A nanobody against a twin-arginine translocation pathway signal protein

The starting design is a nanobody (VHH) modelled against a Lactobacillaceae protein annotated as a twin-arginine translocation pathway signal. All structures and binding effects described here are computed, and none has been measured.

Target sequence: MADEQNALVLYFSWSGNTKRAAQQVQRLSGADIEEIQPVVPYSSDYQAAGKRAEGEKDQAIHPEIRPLTSDLTAYDVIYVGFPTWWYQPPMIIHSLFEQNDFKGKRIIPFVTSASSSVTDSVPVLQQLATAAGAELEQGFTANKPRIIEKYFK

Starting design: EVKLVESGGGLVQPGGSLRLSCAASGGSFIDHIMGWYRQTPGKQRDLVADIWYDGTARYGDSVKGRFTISRDNTKNTVYLQMNSLKPEDTAVYYCARLPWSSDYDPDSEYFYWGQGTQVTVSS

Folding the sequences together gives this model.
């Protein structure tokens, strides 16, 4: 019954690597694309951003995101892209699910990582998807263009 | 400049043990995940173990239960205790200081690698 006609790529990127991966996913899938924007941007300074991210993780702080411009009701499939921060999804990904309605959506995660895989994020993502009434699909590690290509073949 | 110096590699018989050490200098150690990776010729580096500042450790599936990673933040040193060694564990073992974000390419300035130490498990 369900076709993958209408897809959206939502991604968070700090250094640009996830943005490049998200653009490839968009090209290969034909999806629309939108960047997740924190209300308070992370510093470009490595130490400052890392310290804030660690504090958010340790204190369960879910930083506010700007409203999405995409209308989620128009999409059946949502690709959710992000880097692995401190071996899990950045806390802003919690905010994404909390500030928006993903009920009934199919969630396909893609993560960038040199030292880990999408499986490191699965426990957190499964909790978020379940709480949102969404279906979490396997997803993929998106650190190399060839891995992304394999997923869409 | 961050420098990582490994020691403790060598030749050992199957079933034997080795302890690797990695001394870190020249930069902040306490705020980073430290790790051990291994590489055989013609393959990419594989995660063996990593350890966060608070002592939380993660292991590759093939070494769980046999290897233990630990760190001493006062000495800026990371250890890998390797027990019950198998021929499959033969590799060059690299100490790494990982960036807190995986947004970086492994070749970026935010990944720091030691020179590597050879571990050979052979009878």
């Amino acid at each position: 019954m369900a076709d993958e006609q209408n897809a959206l790529v939502l991604y968070f990127s700090w250094s640009g690597n996830t943005k490049r991966a998200a653009q490839q996913v968009q090209r290969l899938s034909g999806a629309d694309i939108e960047e997740i924007q924190p209300v308070v941007p992370y510093s470009s300074d490595y130490q400052a951003a890392g310290k804030r991210a660690e504090g958010e993780k340790d204190q369960a702080i879910h930083p506010e995101i700007r409203p999405l411009t995409s209308d989620l009701t128009a999409y059946d499939v949502i690709y959710v892209g992000f880097p692995t921060w401190w071996y899990q999804p950045p806390m802003i990904i919690h905010s994404l699910f909390e500030q928006n309605d993903f009920k009934g959506k199919r969630i396909i995660p893609f993560v960038t990582s040199a030292s880990s895989s999408v499986t490191d994020s699965v426990p957190v993502l499964q909790q978020l998807a379940t709480a949102a009434g969404a279906e979490l699909e396997q997803g993929f590690t998106a650190n190399k263009p060839r891995i992304i290509e394999k997923y869409f073949k | 400049e961050v420098k990582l110096v490994e020691s403790g590699g060598g030749l050992v018989q199957p079933g034997g043990s080795l302890r690797l050490s990695c001394a870190a200098s020249g930069g902040s150690f306490i705020d980073h995940i430290m790790g051990w990776y291994r590489q055989t010729p013609g393959k990419q580096r594989d995660l063996v173990a990593d350890i966060w500042y608070d002592g939380t450790a993660r292991y590759g599936d093939s070494v769980k239960g046999r290897f233990t990673i630990s760190r001493d933040n006062t000495k800026n040193t990371v250890y890998l205790q390797m027990n019950s060694l198998k021929p499959e564990d033969t590799a060059v073992y690299y100490c790494a200081r990982l960036p807190w974000s995986s947004d970086y390419d492994p070749d970026s300035e935010y990944f720091y690698w030691g020179q590597g130490t050879q571990v050979t498990v052979s009878s």

Numbering runs sequentially along each chain and follows no antibody scheme. The binder's CDR3 loop makes most of the contact: Trp100 lies among target Trp14, Tyr46, Trp85 and Trp86, while binder Ser102 and Asp103 hydrogen-bond around target Thr84 and Ser15. From CDR1, Ile33 rests on target Tyr87, and from CDR2, Arg58 forms a salt bridge with target Asp120.

Each candidate makes substitutions in the template, the best binder so far, and is compared with it.

1. Problem: What do I30R and H32F do to the starting design? Solution: The predicted effect is strongly positive, and this candidate becomes the template. Phe32 lies against target Tyr46, whereas His32 had no stable contact, and neighbouring binder Asp31 gains hydrogen bonds to target Tyr46 and Gln47. Neither Ile30 nor Arg30 holds a contact here. The new aromatic packing is a plausible contributor, though the substitutions are not tested separately.

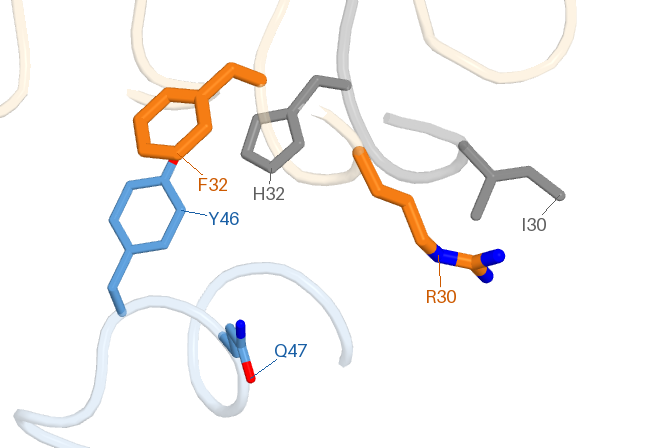
H32F and I30R near target Tyr46 and Gln47, with old side chains gray, new ones orange and target residues blue. These views use one predicted model apiece and draw its polar contacts as dashes; the description keeps to bonds found in a majority of the models.

2. Problem: How does the template respond to D50N with Y110H? Solution: The pair has a large negative predicted effect. Binder Asp50 touches and hydrogen-bonds to target Tyr87, whereas Asn50 only grazes target Ser115. His110 keeps the tyrosine's contact with target Tyr46. Losing the hold on Tyr87 may explain the drop, but the smaller ring at position 110 could share the blame.

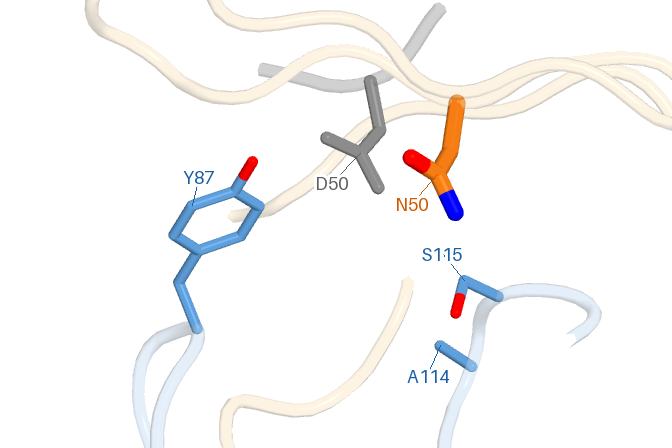
D50N beside target Tyr87, Ala114 and Ser115.

3. Problem: What follows from I51T and S101D? Solution: The predicted effect is negative. Binder position 51 only brushes target Tyr87 with either residue. Asp101 keeps serine's hydrogen bond to target Trp85 and adds one to target Ser15, but binder Pro99 and Trp100 lose contacts with target Tyr46. A local gain apparently comes at a cost elsewhere in the loop.

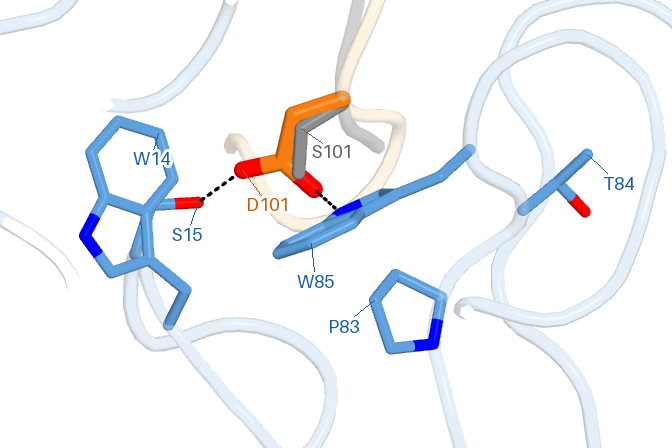
S101D among target Trp14, Ser15 and Trp85.

4. Problem: What if F32I is combined with S101R? Solution: Here the predicted effect is strongly negative. In the template, Phe32 leans on target Tyr46 and Ser101 hydrogen-bonds to target Trp85. The candidate cannot be placed reliably on the target, so there are no new contacts to interpret. Crowding by the long arginine is only a guess.

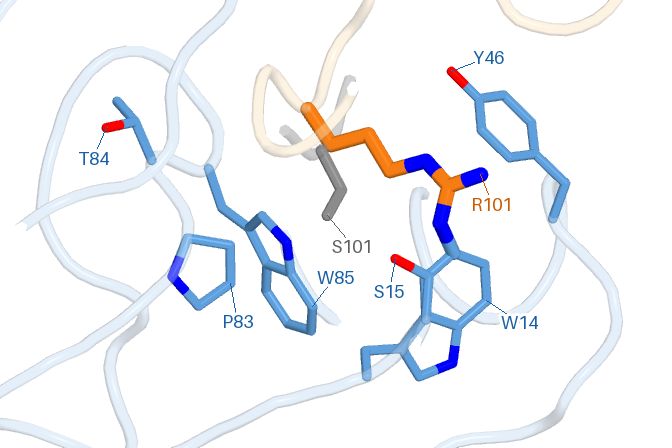
S101R with target Trp14, Tyr46 and Trp85.

5. Problem: How do D31Y and P106L fare? Solution: Their predicted effect is positive, and both enter the template. Tyr31 gives up aspartate's hydrogen bond to target Gln47 but keeps the backbone bond to Tyr46 and spreads along the target helix over Gln47, Gly50, Lys51 and Glu54. Leu106 loses proline's contact with target Asn17. Broader coverage of the helix seems the likelier benefit, although neither change is isolated.

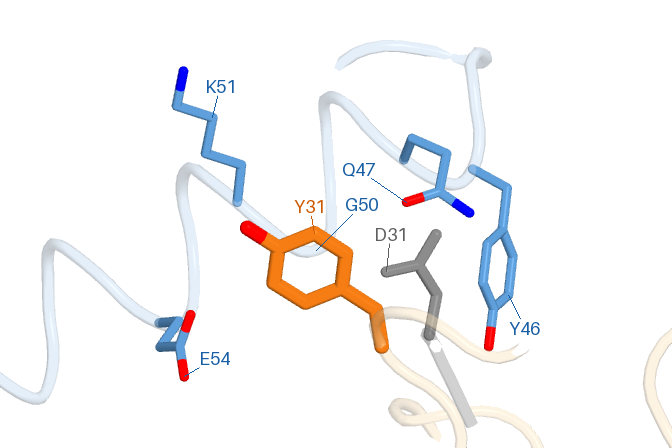
D31Y along target Gln47, Gly50, Lys51 and Glu54.

6. Problem: What does Y31F do? Solution: The predicted effect is neutral, so the template keeps Tyr31. Phenylalanine covers the same helical residues and makes the same backbone bond to target Tyr46. This suggests that the ring does the work and the hydroxyl adds little.

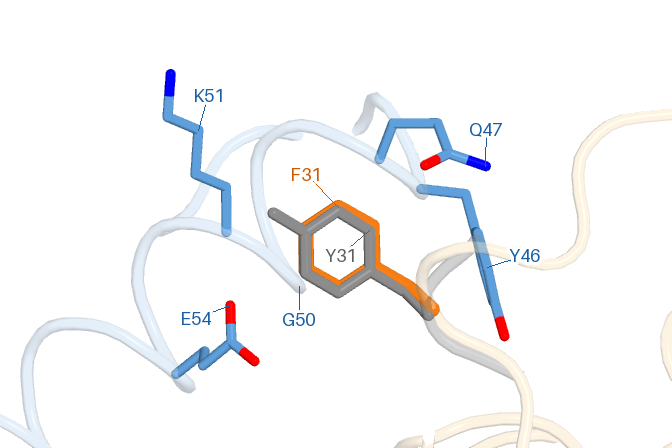
Y31F against target Tyr46, Gln47, Gly50 and Lys51.

7. Problem: What happens with D103Y and D105Q? Solution: A large negative effect is predicted. Binder Asp103 sits in a web of hydrogen bonds from target Ser13 to Thr18, many involving the backbone, whose amide groups suit a carboxylate. Tyr103 merely rests on target Trp14 and Ser15. Gln105 also forfeits the salt bridge from Asp105 to target Arg20, so both losses may count.

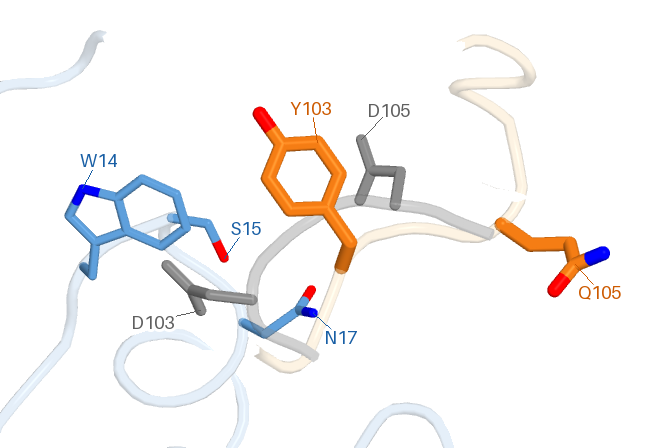
D103Y and D105Q near target Trp14, Ser15 and Asn17, with the old binder laid onto the new pose.

8. Problem: How does R58T compare with the template? Solution: Its predicted effect is strongly negative. Threonine still touches target Tyr87 but, being short and uncharged, cannot replace arginine's salt bridge to target Asp120. That loss probably matters, though binder Tyr31 also slips away from target Glu54.

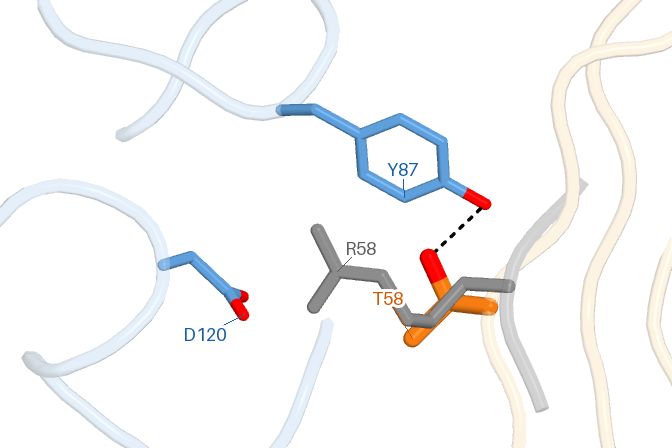
R58T with target Tyr87 and Asp120.

9. Problem: What does F32I do on its own? Solution: The predicted effect is negative. Both side chains touch target Tyr46, so the contacts alone do not explain the difference. A flat ring may fit that tyrosine better than a branched aliphatic group does.

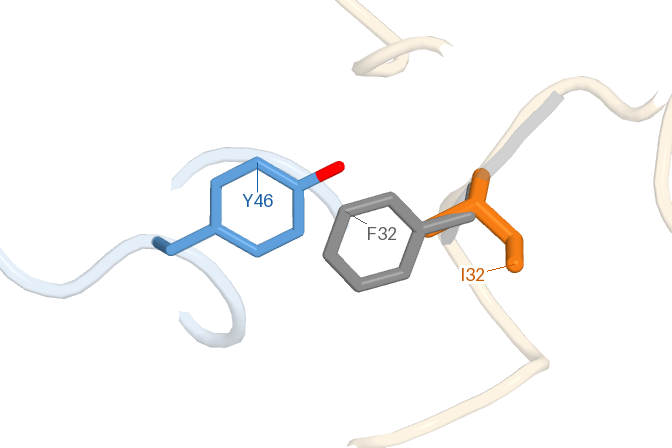
F32I next to target Tyr46.

10. Problem: What comes of S101E? Solution: This substitution has a strongly negative predicted effect. Glutamate reaches target Pro83 and Ser15 but abandons serine's hydrogen bond to target Trp85. Next door, binder Ser102 trades its bonds to target Asn17 and Thr112 for one to Ala114. The longer, charged side chain seems to disturb how the loop is seated.

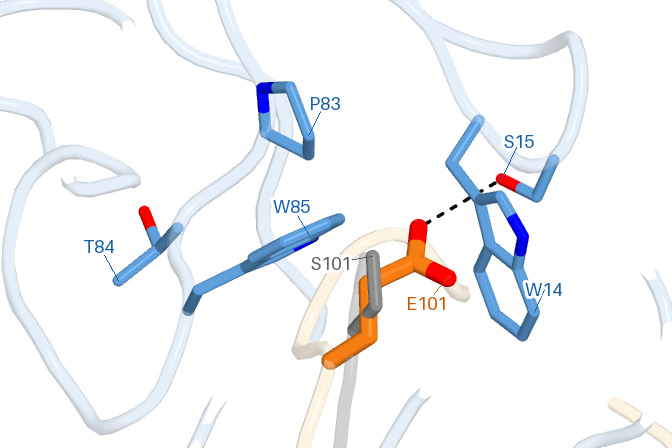
S101E among target Trp14, Ser15, Pro83 and Trp85.

11. Problem: Where do Y31I and W100F leave the design? Solution: Together they have a negative predicted effect. Ile31 no longer reaches target Lys51 or Glu54, while Phe100 meets the same target residues as the tryptophan did. Both replacements are smaller and may bury less surface, but their shares cannot be separated.

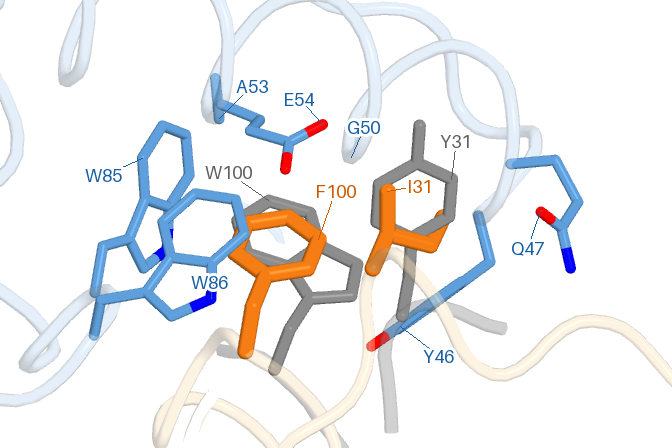
W100F and Y31I with target Tyr46, Gly50, Trp85 and Trp86.

12. Problem: What is the result of S101T with D103N? Solution: The predicted effect is negative. Thr101 preserves the hydrogen bond to target Trp85. Asn103 bonds to target Ser15 and Asn17 but loses aspartate's bonds to Ser13, Trp14, Gly16 and Thr18. Since asparagine is similar in shape, this hints that the site favors the charge, although threonine's extra methyl may also interfere.

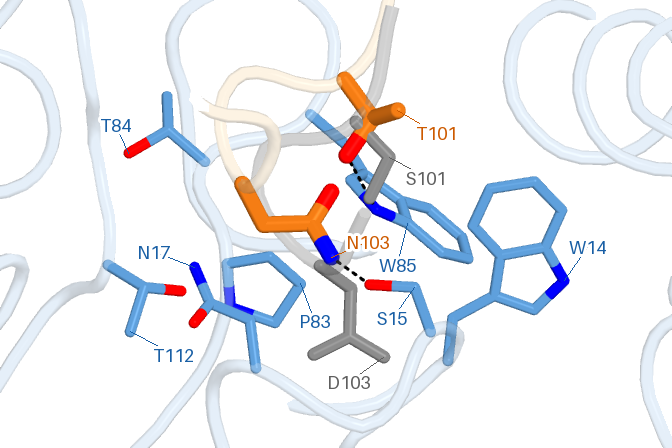
D103N and S101T near target Ser15, Asn17 and Trp85.

13. Problem: How do S28K and S101P turn out? Solution: The predicted effect is large and negative. Lys28 loses serine's faint contact with target Gln47. Pro101 meets target Trp86 and Tyr87 instead of Trp14 and Trp85, the nanobody shifts, and its Tyr31 loses contacts along the target helix. Proline's rigid backbone may reshape CDR3, though it is not tested alone.

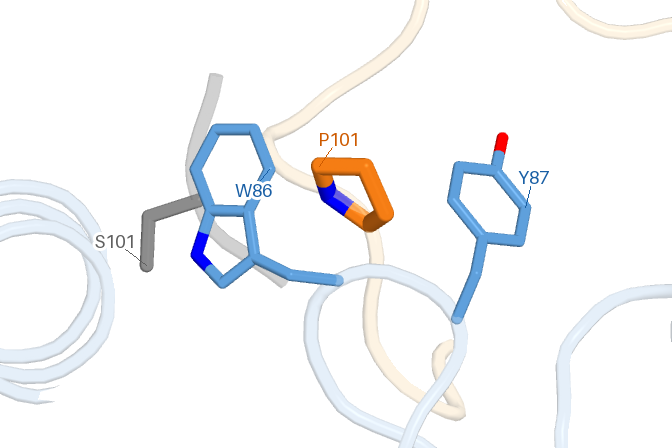
S101P by target Trp86 and Tyr87, with the old binder laid onto the new pose.

14. Problem: What does W52I bring? Solution: A positive effect is predicted, and Ile52 joins the template. Isoleucine stays against target Trp86 and Tyr87, giving up tryptophan's contact with Trp85 and its hydrogen bond to Tyr87. The backbones of binder Asp50 and Ile51 now bond to that tyrosine, and binder Tyr31 reaches target Trp86. The smaller side chain probably lets CDR2 settle more snugly.

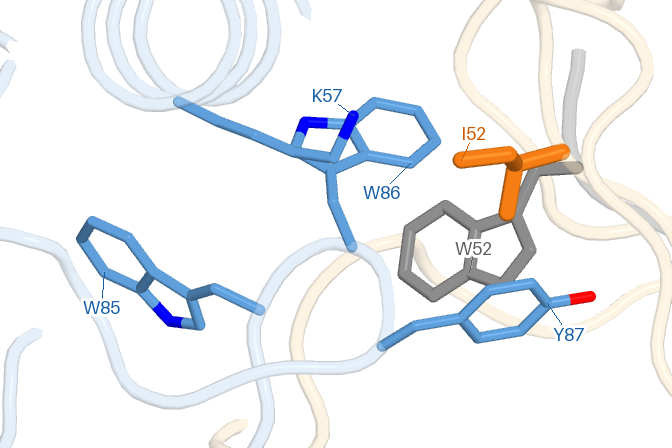
W52I beside target Trp85, Trp86 and Tyr87.

15. Problem: What if I51L accompanies R58E? Solution: Their predicted effect is negative. Leu51 retains the backbone bond to target Tyr87, and Glu58 touches that ring as arginine did, but it brings a negative charge close to target Asp120. Arg58 shows no salt bridge in this template, so added repulsion is the more plausible explanation, with leucine's part unresolved.

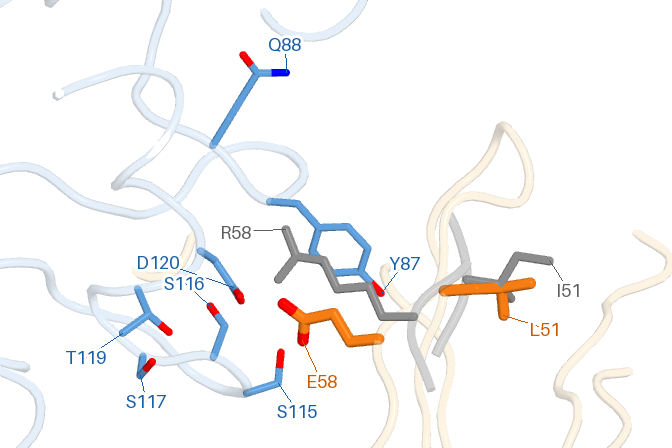
R58E and I51L near target Tyr87 and Asp120.

16. Problem: How does D50S fare? Solution: The predicted effect is negligible, and Asp50 stays. Serine drops the hydrogen bond to target Ser115 and the packing against target Tyr87, yet keeps both backbone and side-chain bonds to that tyrosine. Bonding to Tyr87, which the earlier Asn50 candidate lacked, appears to matter more than charge.

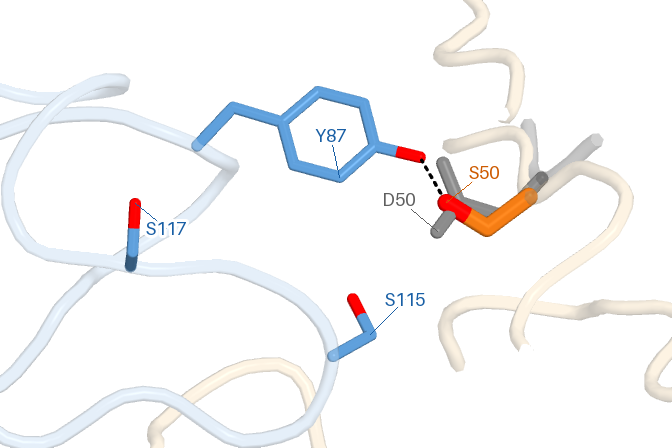
D50S with target Tyr87, Ser115 and Ser117.

17. Problem: What follows from F32R? Solution: The predicted effect is strongly negative. Arginine still lies against target Tyr46 and even adds a hydrogen bond, while binder Ser28 loses its bond to target Gln47. These contacts hardly account for so large a drop. Partly burying a flexible, charged group in place of a nonpolar ring may be costly.

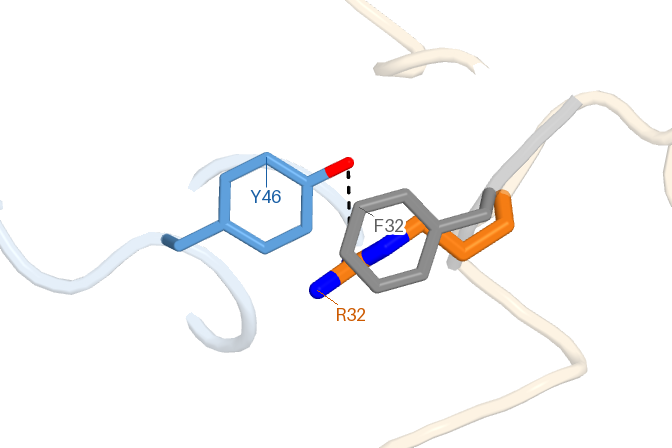
F32R against target Tyr46.

18. Problem: What do Y53R and Y110F do together? Solution: They have a large negative predicted effect. Binder Tyr53 covers target Glu54, Asp58 and Trp86 and hydrogen-bonds to target Lys57 and Asp58, while Arg53 offers only a salt bridge to Glu54. Phe110 still meets target Tyr46, but binder Tyr31 loses some packing. The new charge pair seems poor compensation, though the missing hydroxyl at position 110 might contribute.

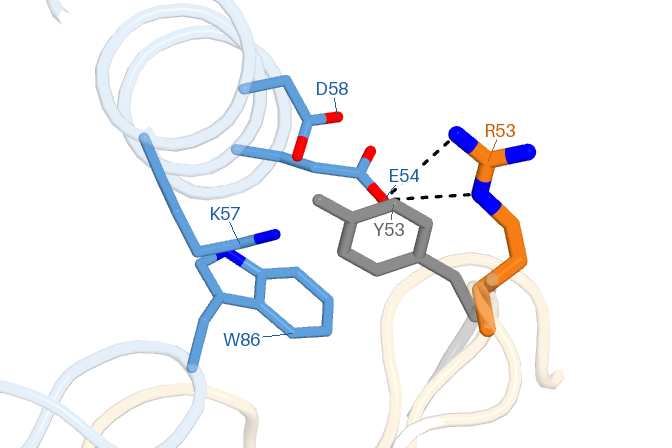
Y53R among target Glu54, Lys57, Asp58 and Trp86.

Candidate 14 is the best design overall. It carries I30R, D31Y, H32F, W52I and P106L, ranks far above the start and has a confidently predicted interface.

Final design: EVKLVESGGGLVQPGGSLRLSCAASGGSFRYFIMGWYRQTPGKQRDLVADIIYDGTARYGDSVKGRFTISRDNTKNTVYLQMNSLKPEDTAVYYCARLPWSSDYDLDSEYFYWGQGTQVTVSS

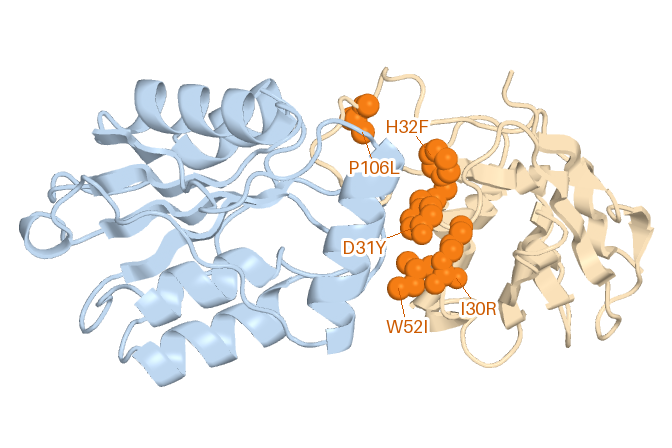
The whole final complex, with the target pale blue, the binder pale orange and side chains that differ from the start as orange spheres.

The predictions favor a binder anchored through CDR3, with Trp100 in the target's aromatic cluster, a small serine at 101 bonded to target Trp85, and Ser102 seated against target Thr84 and Thr112. They favor keeping binder Asp103 in the site formed by target Ser13 to Thr18, and binder Asp105 opposite target Arg20, although these aspartates are changed only in paired substitutions.

In CDR1, the models prefer rings: tyrosine or phenylalanine at 31 along the target helix, and phenylalanine at 32 against target Tyr46. In CDR2, they prefer aspartate or serine at 50 to bond with target Tyr87, isoleucine over tryptophan at 52, arginine at 58 near target Asp120, and probably tyrosine at 53.

The changes to avoid, by these predictions, are larger, charged or rigid residues at binder position 101, loss of the carboxylate at 103, isoleucine or arginine at 32, and short or acidic residues at 58. A new hydrogen bond or salt bridge should always be weighed against the contacts it displaces.